Interviewer: Which surface of the target does this nanobody cover?

Designer: It covers several strands, a neighbouring helix and nearby loops of a HicB family antitoxin from a Megasphaera type II toxin-antitoxin system. Every structure and binding effect here is computed, not measured.

Interviewer: The target sequence is: MKVSYPAIFYEEKIGNYTVFFPDFQQVTCGDDLADAEFMAKDCLSLLITIEKEDRHKIPKPTPIEDLDMHCIDSEDWEYVRAFVKMIEIDI

The starting nanobody, numbered sequentially rather than by an antibody scheme, is: EVQLVESGGGLVQPGRSLTLSCAASGFTVSELQMGWYRQAPGKQRELVAAILRRATNYADSVKGRFTISRDNAKNSIYLQMNSLRPEDTALYYCAALSSRQREIYWGQGTQVTVSS

Computed backbone of the complex, before any changes:
């Protein structure tokens, strides 16, 4: 079974990424875009595993048009650009 | 061996403040996503606050009242909880999430009770 969730990729000044999953309120990171995409898939797999182990309902994916690109907030954190990718995994 | 040890829980009156601490060993707190979760009786465990590198995020119910922070020298994270309400009553867990190791590490939890 395939599941898909939006993730917000924040490119930072040195070319690394922070990736945020709004539906889980969780982050991961990568050293470049390819690493960030790989880490996002692994992170999503873990997040779904945790929800299943807790015997809780898995959150519904938020539609891309409803996302808040500024949902992560920190006084000291800056990013060059942000974009959304749908992260798909088999479960 | 990864260990997370929470402390700082207790009984407090509404409107007061409390600081939770989580000391980590077996990894460096600046390298993993660290967070605070809570579970009230009969409820689902929920994320309260998370920190990775310099990015932070908070549950809507605690924004403006709670602050997560990290002290790399003590290899610890903290949760400053201000303006506590009875609905903040829960068992609070420190957690570390390692996507590369496909692991989540939990502390034992520390009880916070907000009551008159």
């Amino acid at each position: 079974m395939k599941v898909s969730y939006p993730a917000i990729f924040y490119e930072e000044k040195i070319g690394n990424y922070t990736v945020f999953f709004p539906d889980f309120q969780q982050v991961t990171c990568g050293d470049d875009l390819a690493d960030a995409e790989f880490m996002a898939k692994d992170c999503l797999s873990l997040l779904i595993t945790i929800e299943k182990e807790d015997r809780h309902k898995i959150p519904k994916p938020t539609p891309i048009e409803d996302l808040d690109m500024h949902c992560i907030d920190s006084e000291d954190w800056e990013y060059v650009r942000a974009f959304v990718k749908m992260i798909e995994i088999d479960i | 061996e990864v260990q997370l040890v929470e402390s700082g829980g207790g009984l407090v009156q509404p409107g007061r403040s409390l600081t939770l601490s989580c000391a980590a060993s077996g990894f460096t707190v600046s390298e993993l996503q660290m967070g605070w979760y809570r579970q009230a009786p009969g409820k689902q465990r929920e994320l309260v606050a998370a920190i990775l590198r310099r990015a932070t995020n908070y549950a809507d119910s605690v924004k403006g009242r709670f602050t997560i922070s990290r002290d790399n020298a003590k290899n610890s994270i903290y949760l400053q909880m201000n303006s506590l309400r009875p609905e903040d009553t829960a068992l609070y867990y420190c957690a570390a999430l390692s996507s590369r190791q496909r692991e989540i590490y939990w502390g034992q939890g520390t009880q916070v009770t907000v009551s008159s």

What's the verdict on swapping the binder's Thr56 to Pro and Ser98 to Ala?

Designer: Thr56, in CDR2, hydrogen-bonds to the backbone of target Asp73, while Ser98, in CDR3, grazes target Leu46. Predicted binding is weaker, with no reliable pose. Proline lacks a backbone NH, which may matter, but either swap could be responsible.

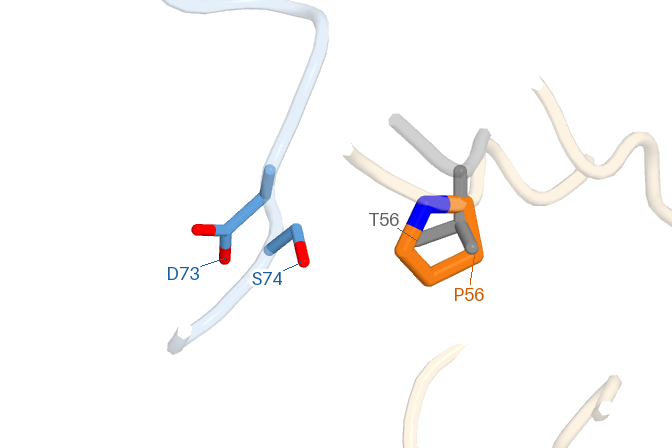
Thr56 to Pro, overlaid on the earlier pose near Asp73 and Ser74, with the old side chain gray, the new orange and target residues blue. Each close-up shows one of several predicted models, with close polar atoms joined by dashes; only those that persist from model to model count as bonds in the text.

Interviewer: Were the binder to carry Gln33 to Phe, how would it fare?

Designer: Gln33, in CDR1, hydrogen-bonds to target Gln26 and the Val27 backbone. The variant likely fares worse than the template, meaning the best design so far. No dependable pose emerges, but phenylalanine's ring cannot supply those bonds.

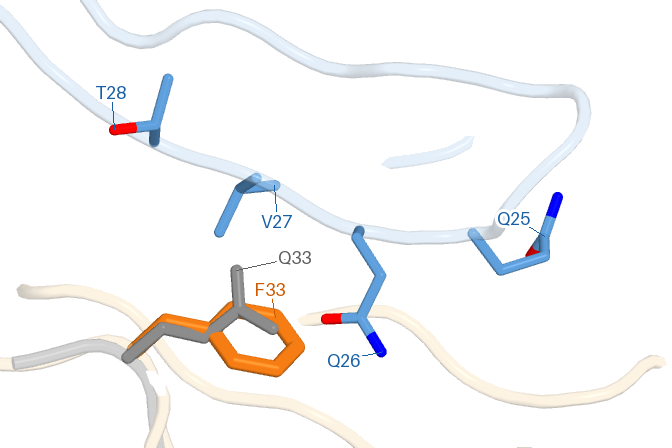
Gln33 to Phe, beside target Gln26 and Val27.

Interviewer: Is Ser99 to Val likely to hurt?

Designer: Ser99, in CDR3, rests against target Cys43. The swap should actually help, so this becomes the template. Valine reaches Met39, Asp42 and Cys43 on the target helix, probably filling that space better with its nonpolar branches. Binder Arg45 also gains a salt bridge to target Asp54.

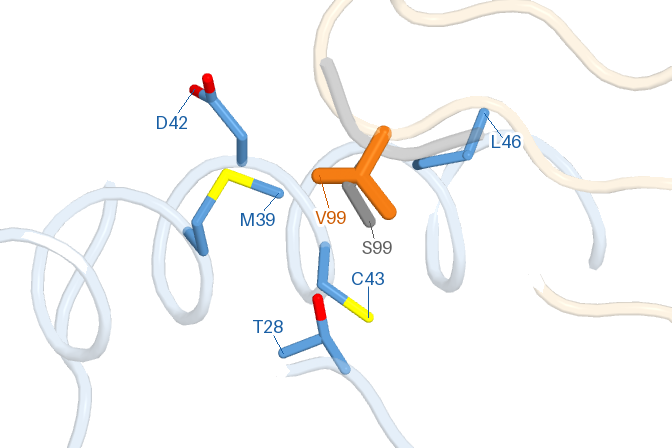
Ser99 to Val, with target Met39, Asp42 and Cys43.

Interviewer: What's the verdict on Arg100 to His?

Designer: Arg100, in CDR3, forms a salt bridge with target Asp35 and lies against Met39. The prediction is unfavorable. The pose is uncertain, but a shorter, mostly neutral histidine would struggle to keep that bridge.

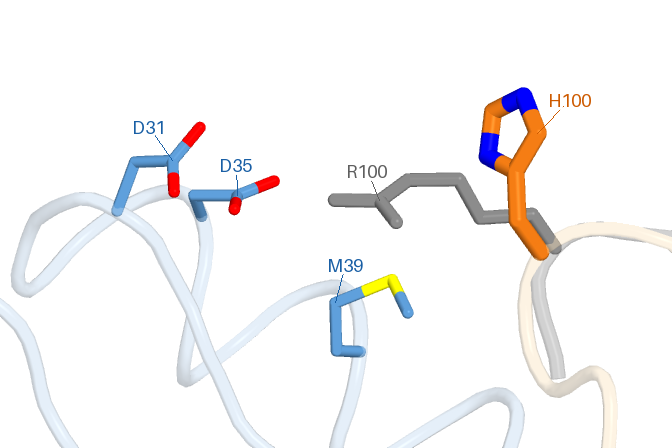
Arg100 to His, near target Asp35 and Met39.

Interviewer: How would Arg53 to Leu fare?

Designer: In the template, this CDR2 arginine touches target Cys29 and pairs with Asp31. Leucine is expected to do worse. There is no trustworthy pose, though losing the charge pair is a plausible cause.

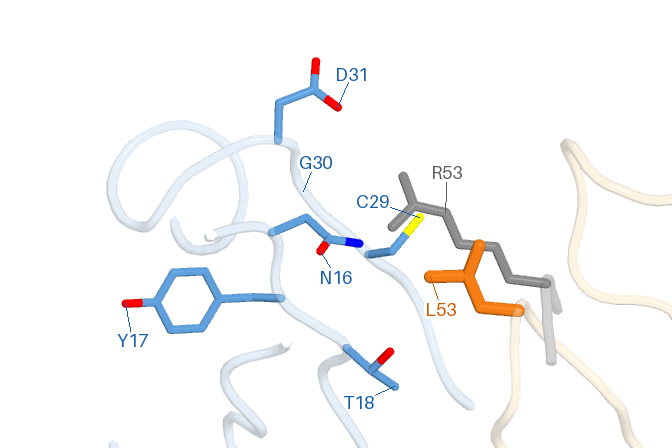
Arg53 to Leu, near target Cys29 and Asp31.

Interviewer: Would Ala55 to Thr harm the interaction?

Designer: Ala55, in CDR2, sits against target Trp77. Predicted binding stays about the same, so the template stands. Threonine adds contact with target Thr18, perhaps offset by contacts lost at binder Leu47, Thr56 and Asn57.

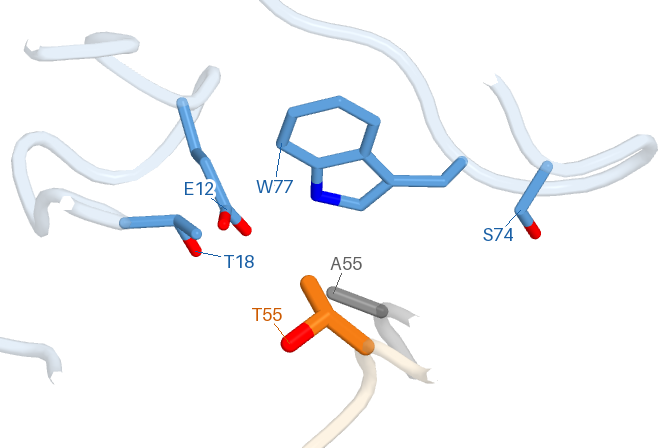
Ala55 to Thr, with target Thr18 and Trp77.

Interviewer: What's the call on Arg100 to Gly with Arg102 to Lys?

Designer: Arg100 pairs with target Asp35, while Arg102, also in CDR3, pairs with target Asp42 and hydrogen-bonds to Ser45. Computed binding is weaker, and the pose is unresolved. Glycine cannot bridge to Asp35, though the lysine may share the blame.

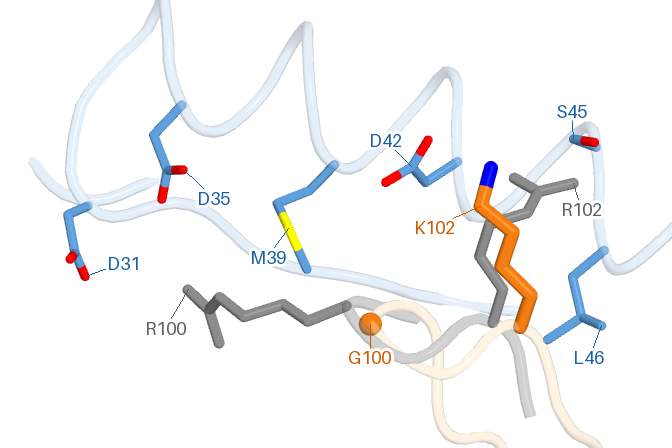
Arg100 to Gly and Arg102 to Lys, near target Asp35, Asp42 and Ser45.

Interviewer: And were it Arg100 to Ser with Arg102 to Lys?

Designer: The same two salt bridges are at stake. This is predicted to be far worse than the template, again without a credible pose. Lost charge at position 100 probably contributes, but the contacts don't explain the larger drop.

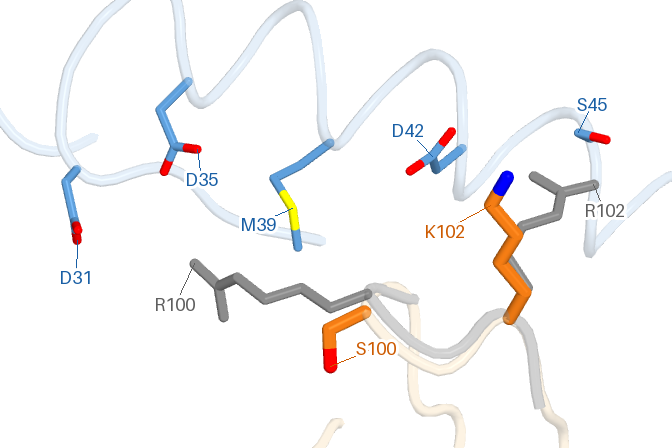
Arg100 to Ser and Arg102 to Lys, near target Asp35, Met39 and Asp42.

Interviewer: Is Ala55 to Val likely to hurt?

Designer: Ala55 still contacts only target Trp77. Valine should improve binding, and it joins the template. It touches target Thr18, Ile72 and Trp77, although binder Arg102 loses its hydrogen bond to target Ser45. Valine has a methyl where threonine has a hydroxyl, so this patch seems to reward nonpolar bulk.

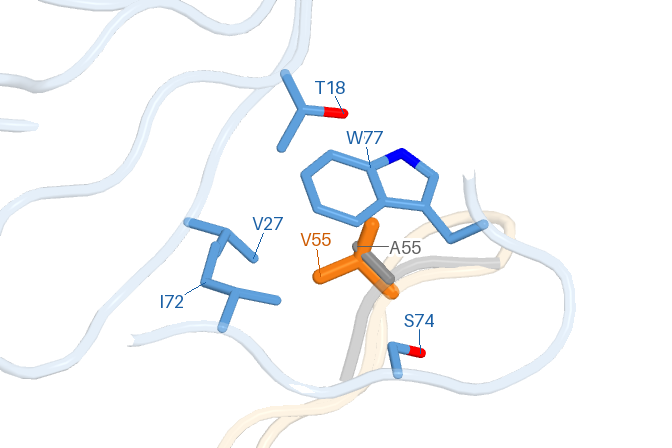
Ala55 to Val, among target Thr18, Ile72 and Trp77.

Interviewer: What's the verdict on Arg53 to Phe?

Designer: Arg53 engages target Cys29 and Asp31. Modelled binding weakens. Phenylalanine keeps the Cys29 contact without the salt bridge, and binder Thr56 gains a hydrogen bond to target Ser74. With leucine also faring worse, packing alone seems unable to replace the charge.

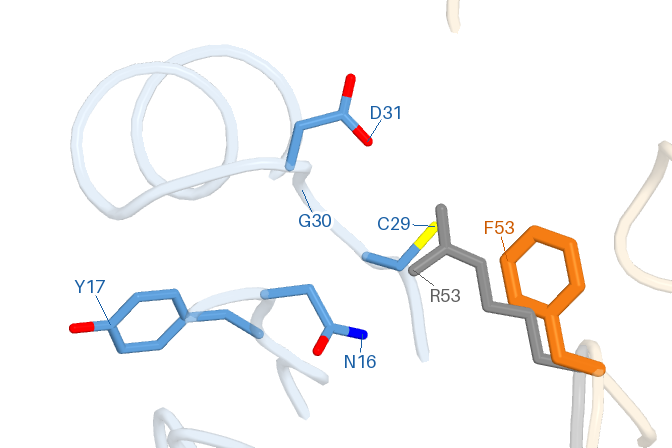
Arg53 to Phe, beside target Cys29 and Asp31.

Interviewer: How would Leu52 to Phe with Arg102 to Lys compare?

Designer: Leu52, in CDR2, lies along target strand residues Val27, Thr28 and Cys29, and Arg102 pairs with target Asp42. The variant is likely worse than the template. Lysine keeps the bridge, but phenylalanine loses Val27, and binder Arg54 loses a backbone hydrogen bond to target Ser74. The ring may fit poorly, though neither swap is isolated.

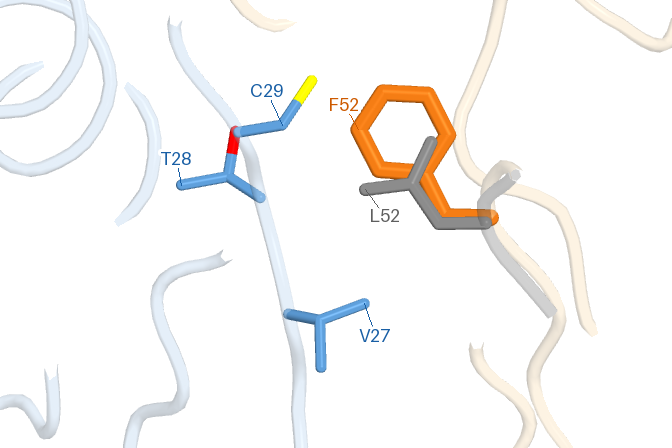
Leu52 to Phe, along target Val27, Thr28 and Cys29.

Interviewer: Would Ile104 to Ala do harm?

Designer: Ile104, in CDR3, contacts target Leu46 and Ile50. Alanine is predicted to help and is carried forward. It keeps only Ile50, which the binder's framework Trp106 now also reaches. A smaller side chain may let this stretch settle against the helix.

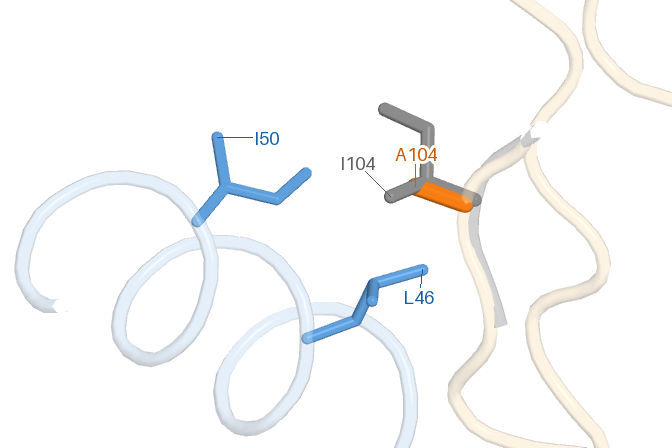
Ile104 to Ala, facing target Leu46 and Ile50.

Interviewer: What's the verdict on Asn57 to Val with Ser98 to Asp?

Designer: Asn57, in CDR2, touches target Phe20 and hydrogen-bonds to the Gln25 backbone, while Ser98 skims target Leu46. Predicted binding is stronger, so both swaps enter the template. Valine keeps Phe20 without the hydrogen bond, and aspartate still only skims Leu46. A nonpolar neighbour may suit that aromatic ring, but neither swap can take the credit alone.

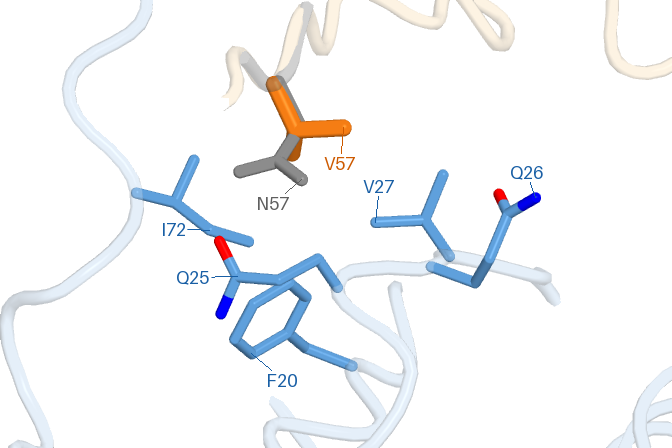
Asn57 to Val, near target Phe20 and Gln25.

Interviewer: Were the binder to carry Leu97 to Ile, how would it do?

Designer: Leu97, in CDR3, leans on target Leu46. Isoleucine likely does worse. It merely brushes target Gln26 and Leu46, and binder Arg102 and Trp106 lose packing against the helix. Branching nearer the backbone probably gives a poorer fit.

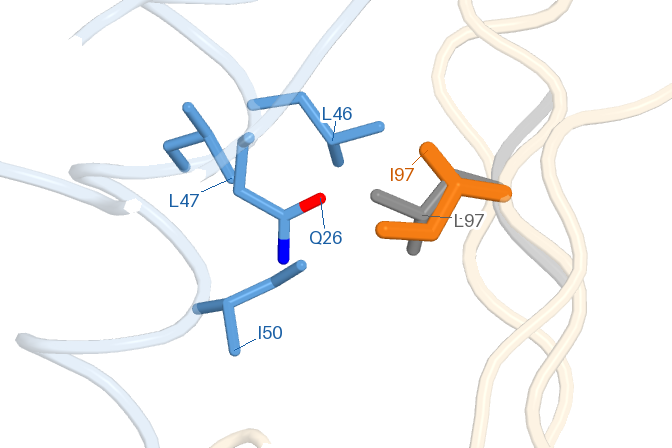
Leu97 to Ile, with target Gln26 and Leu46.

Interviewer: Is Leu52 to Asn with Arg100 to Leu likely to hurt?

Designer: Leu52 covers target Val27 through Cys29, and Arg100 meets target Asp35 and Met39. Yes, expected binding is far weaker. Asparagine hardly reaches the strand, and leucine keeps Met39 without the salt bridge. Together these losses probably outweigh a new contact between binder Leu97 and target Ile50.

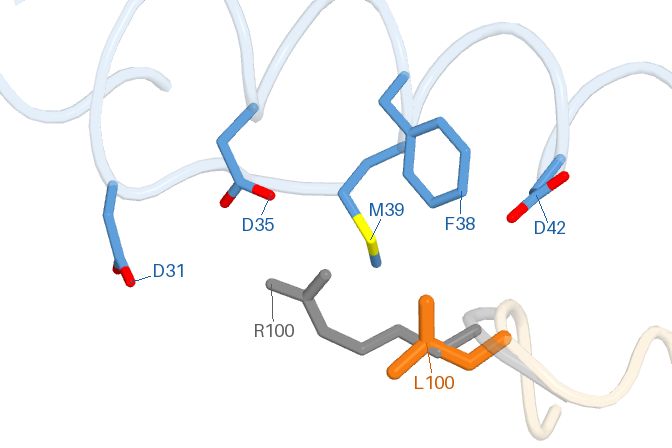
Arg100 to Leu, near target Asp35 and Met39.

Interviewer: What's the call on Arg54 to Lys?

Designer: In the template, this CDR2 arginine only grazes the target loop from Ser74 to Trp77. No real change is predicted, and the swap isn't kept. Lysine makes the same faint contacts with the same charge, which may explain the tie.

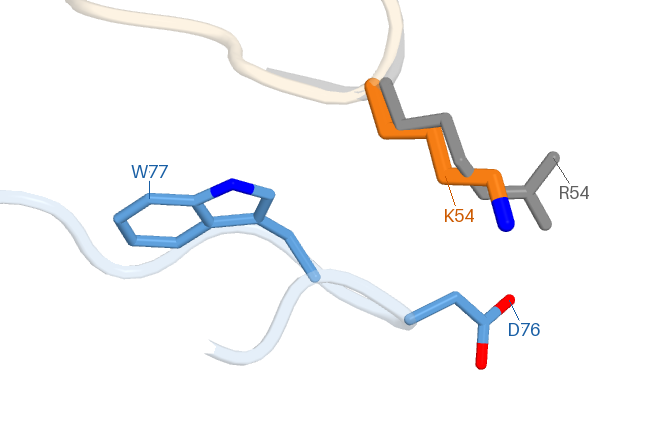
Arg54 to Lys, beside target Asp76 and Trp77.

Interviewer: How would Glu103 to Lys fare?

Designer: Glu103, in CDR3, has marginal contact with target Leu46. The variant is likely on par with the template, which stays. Lysine is equally peripheral, although binder Arg102 regains its hydrogen bond to target Ser45. Charge seems to matter little here.

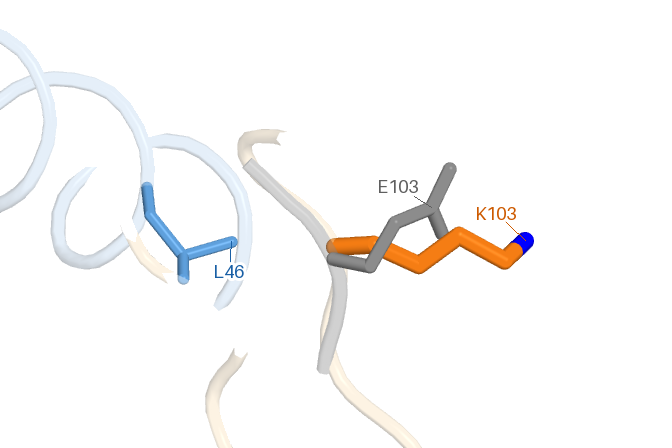
Glu103 to Lys, near target Leu46.

Interviewer: Which design comes out best overall?

Designer: The one combining Ala55 to Val, Asn57 to Val, Ser98 to Asp, Ser99 to Val and Ile104 to Ala. It is predicted to bind far better than the start, with a confidently modelled interface.

Its sequence is: EVQLVESGGGLVQPGRSLTLSCAASGFTVSELQMGWYRQAPGKQRELVAAILRRVTVYADSVKGRFTISRDNAKNSIYLQMNSLRPEDTALYYCAALDVRQREAYWGQGTQVTVSS

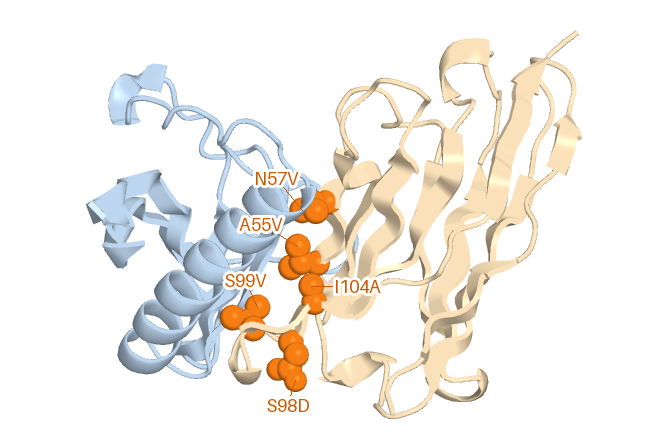
The final complex, with the target pale blue, the binder pale orange and side chains that differ from the start as orange spheres.

Interviewer: So what does this target want from a binder?

Designer: The predictions favor fitted nonpolar side chains alongside positive charges. Over the target's strands and adjoining loop, binder Leu52 covers Val27 through Cys29, Val55 meets Thr18, Ile72 and Trp77, and Val57 meets Phe20. Along the target helix, binder Val99 sits by Met39 and Cys43, Leu97 meets Leu46, and a small Ala104 shares Ile50 with Trp106.

Binder Arg45, Arg53, Arg100 and Arg102 pair with target Asp54, Asp31, Asp35 and Asp42 respectively, with single swaps supporting arginine at 53 and 100. Binder Gln33 and Tyr37 hydrogen-bond to target Gln26, as Thr56 does to target Ser74.

Binder positions 54 and 103 appear to tolerate lysine. The predictions argue against removing the charge at 53 or 100, or placing phenylalanine at 33 or isoleucine at 97. From paired swaps only, they also caution against proline at 56 and against replacing Leu52.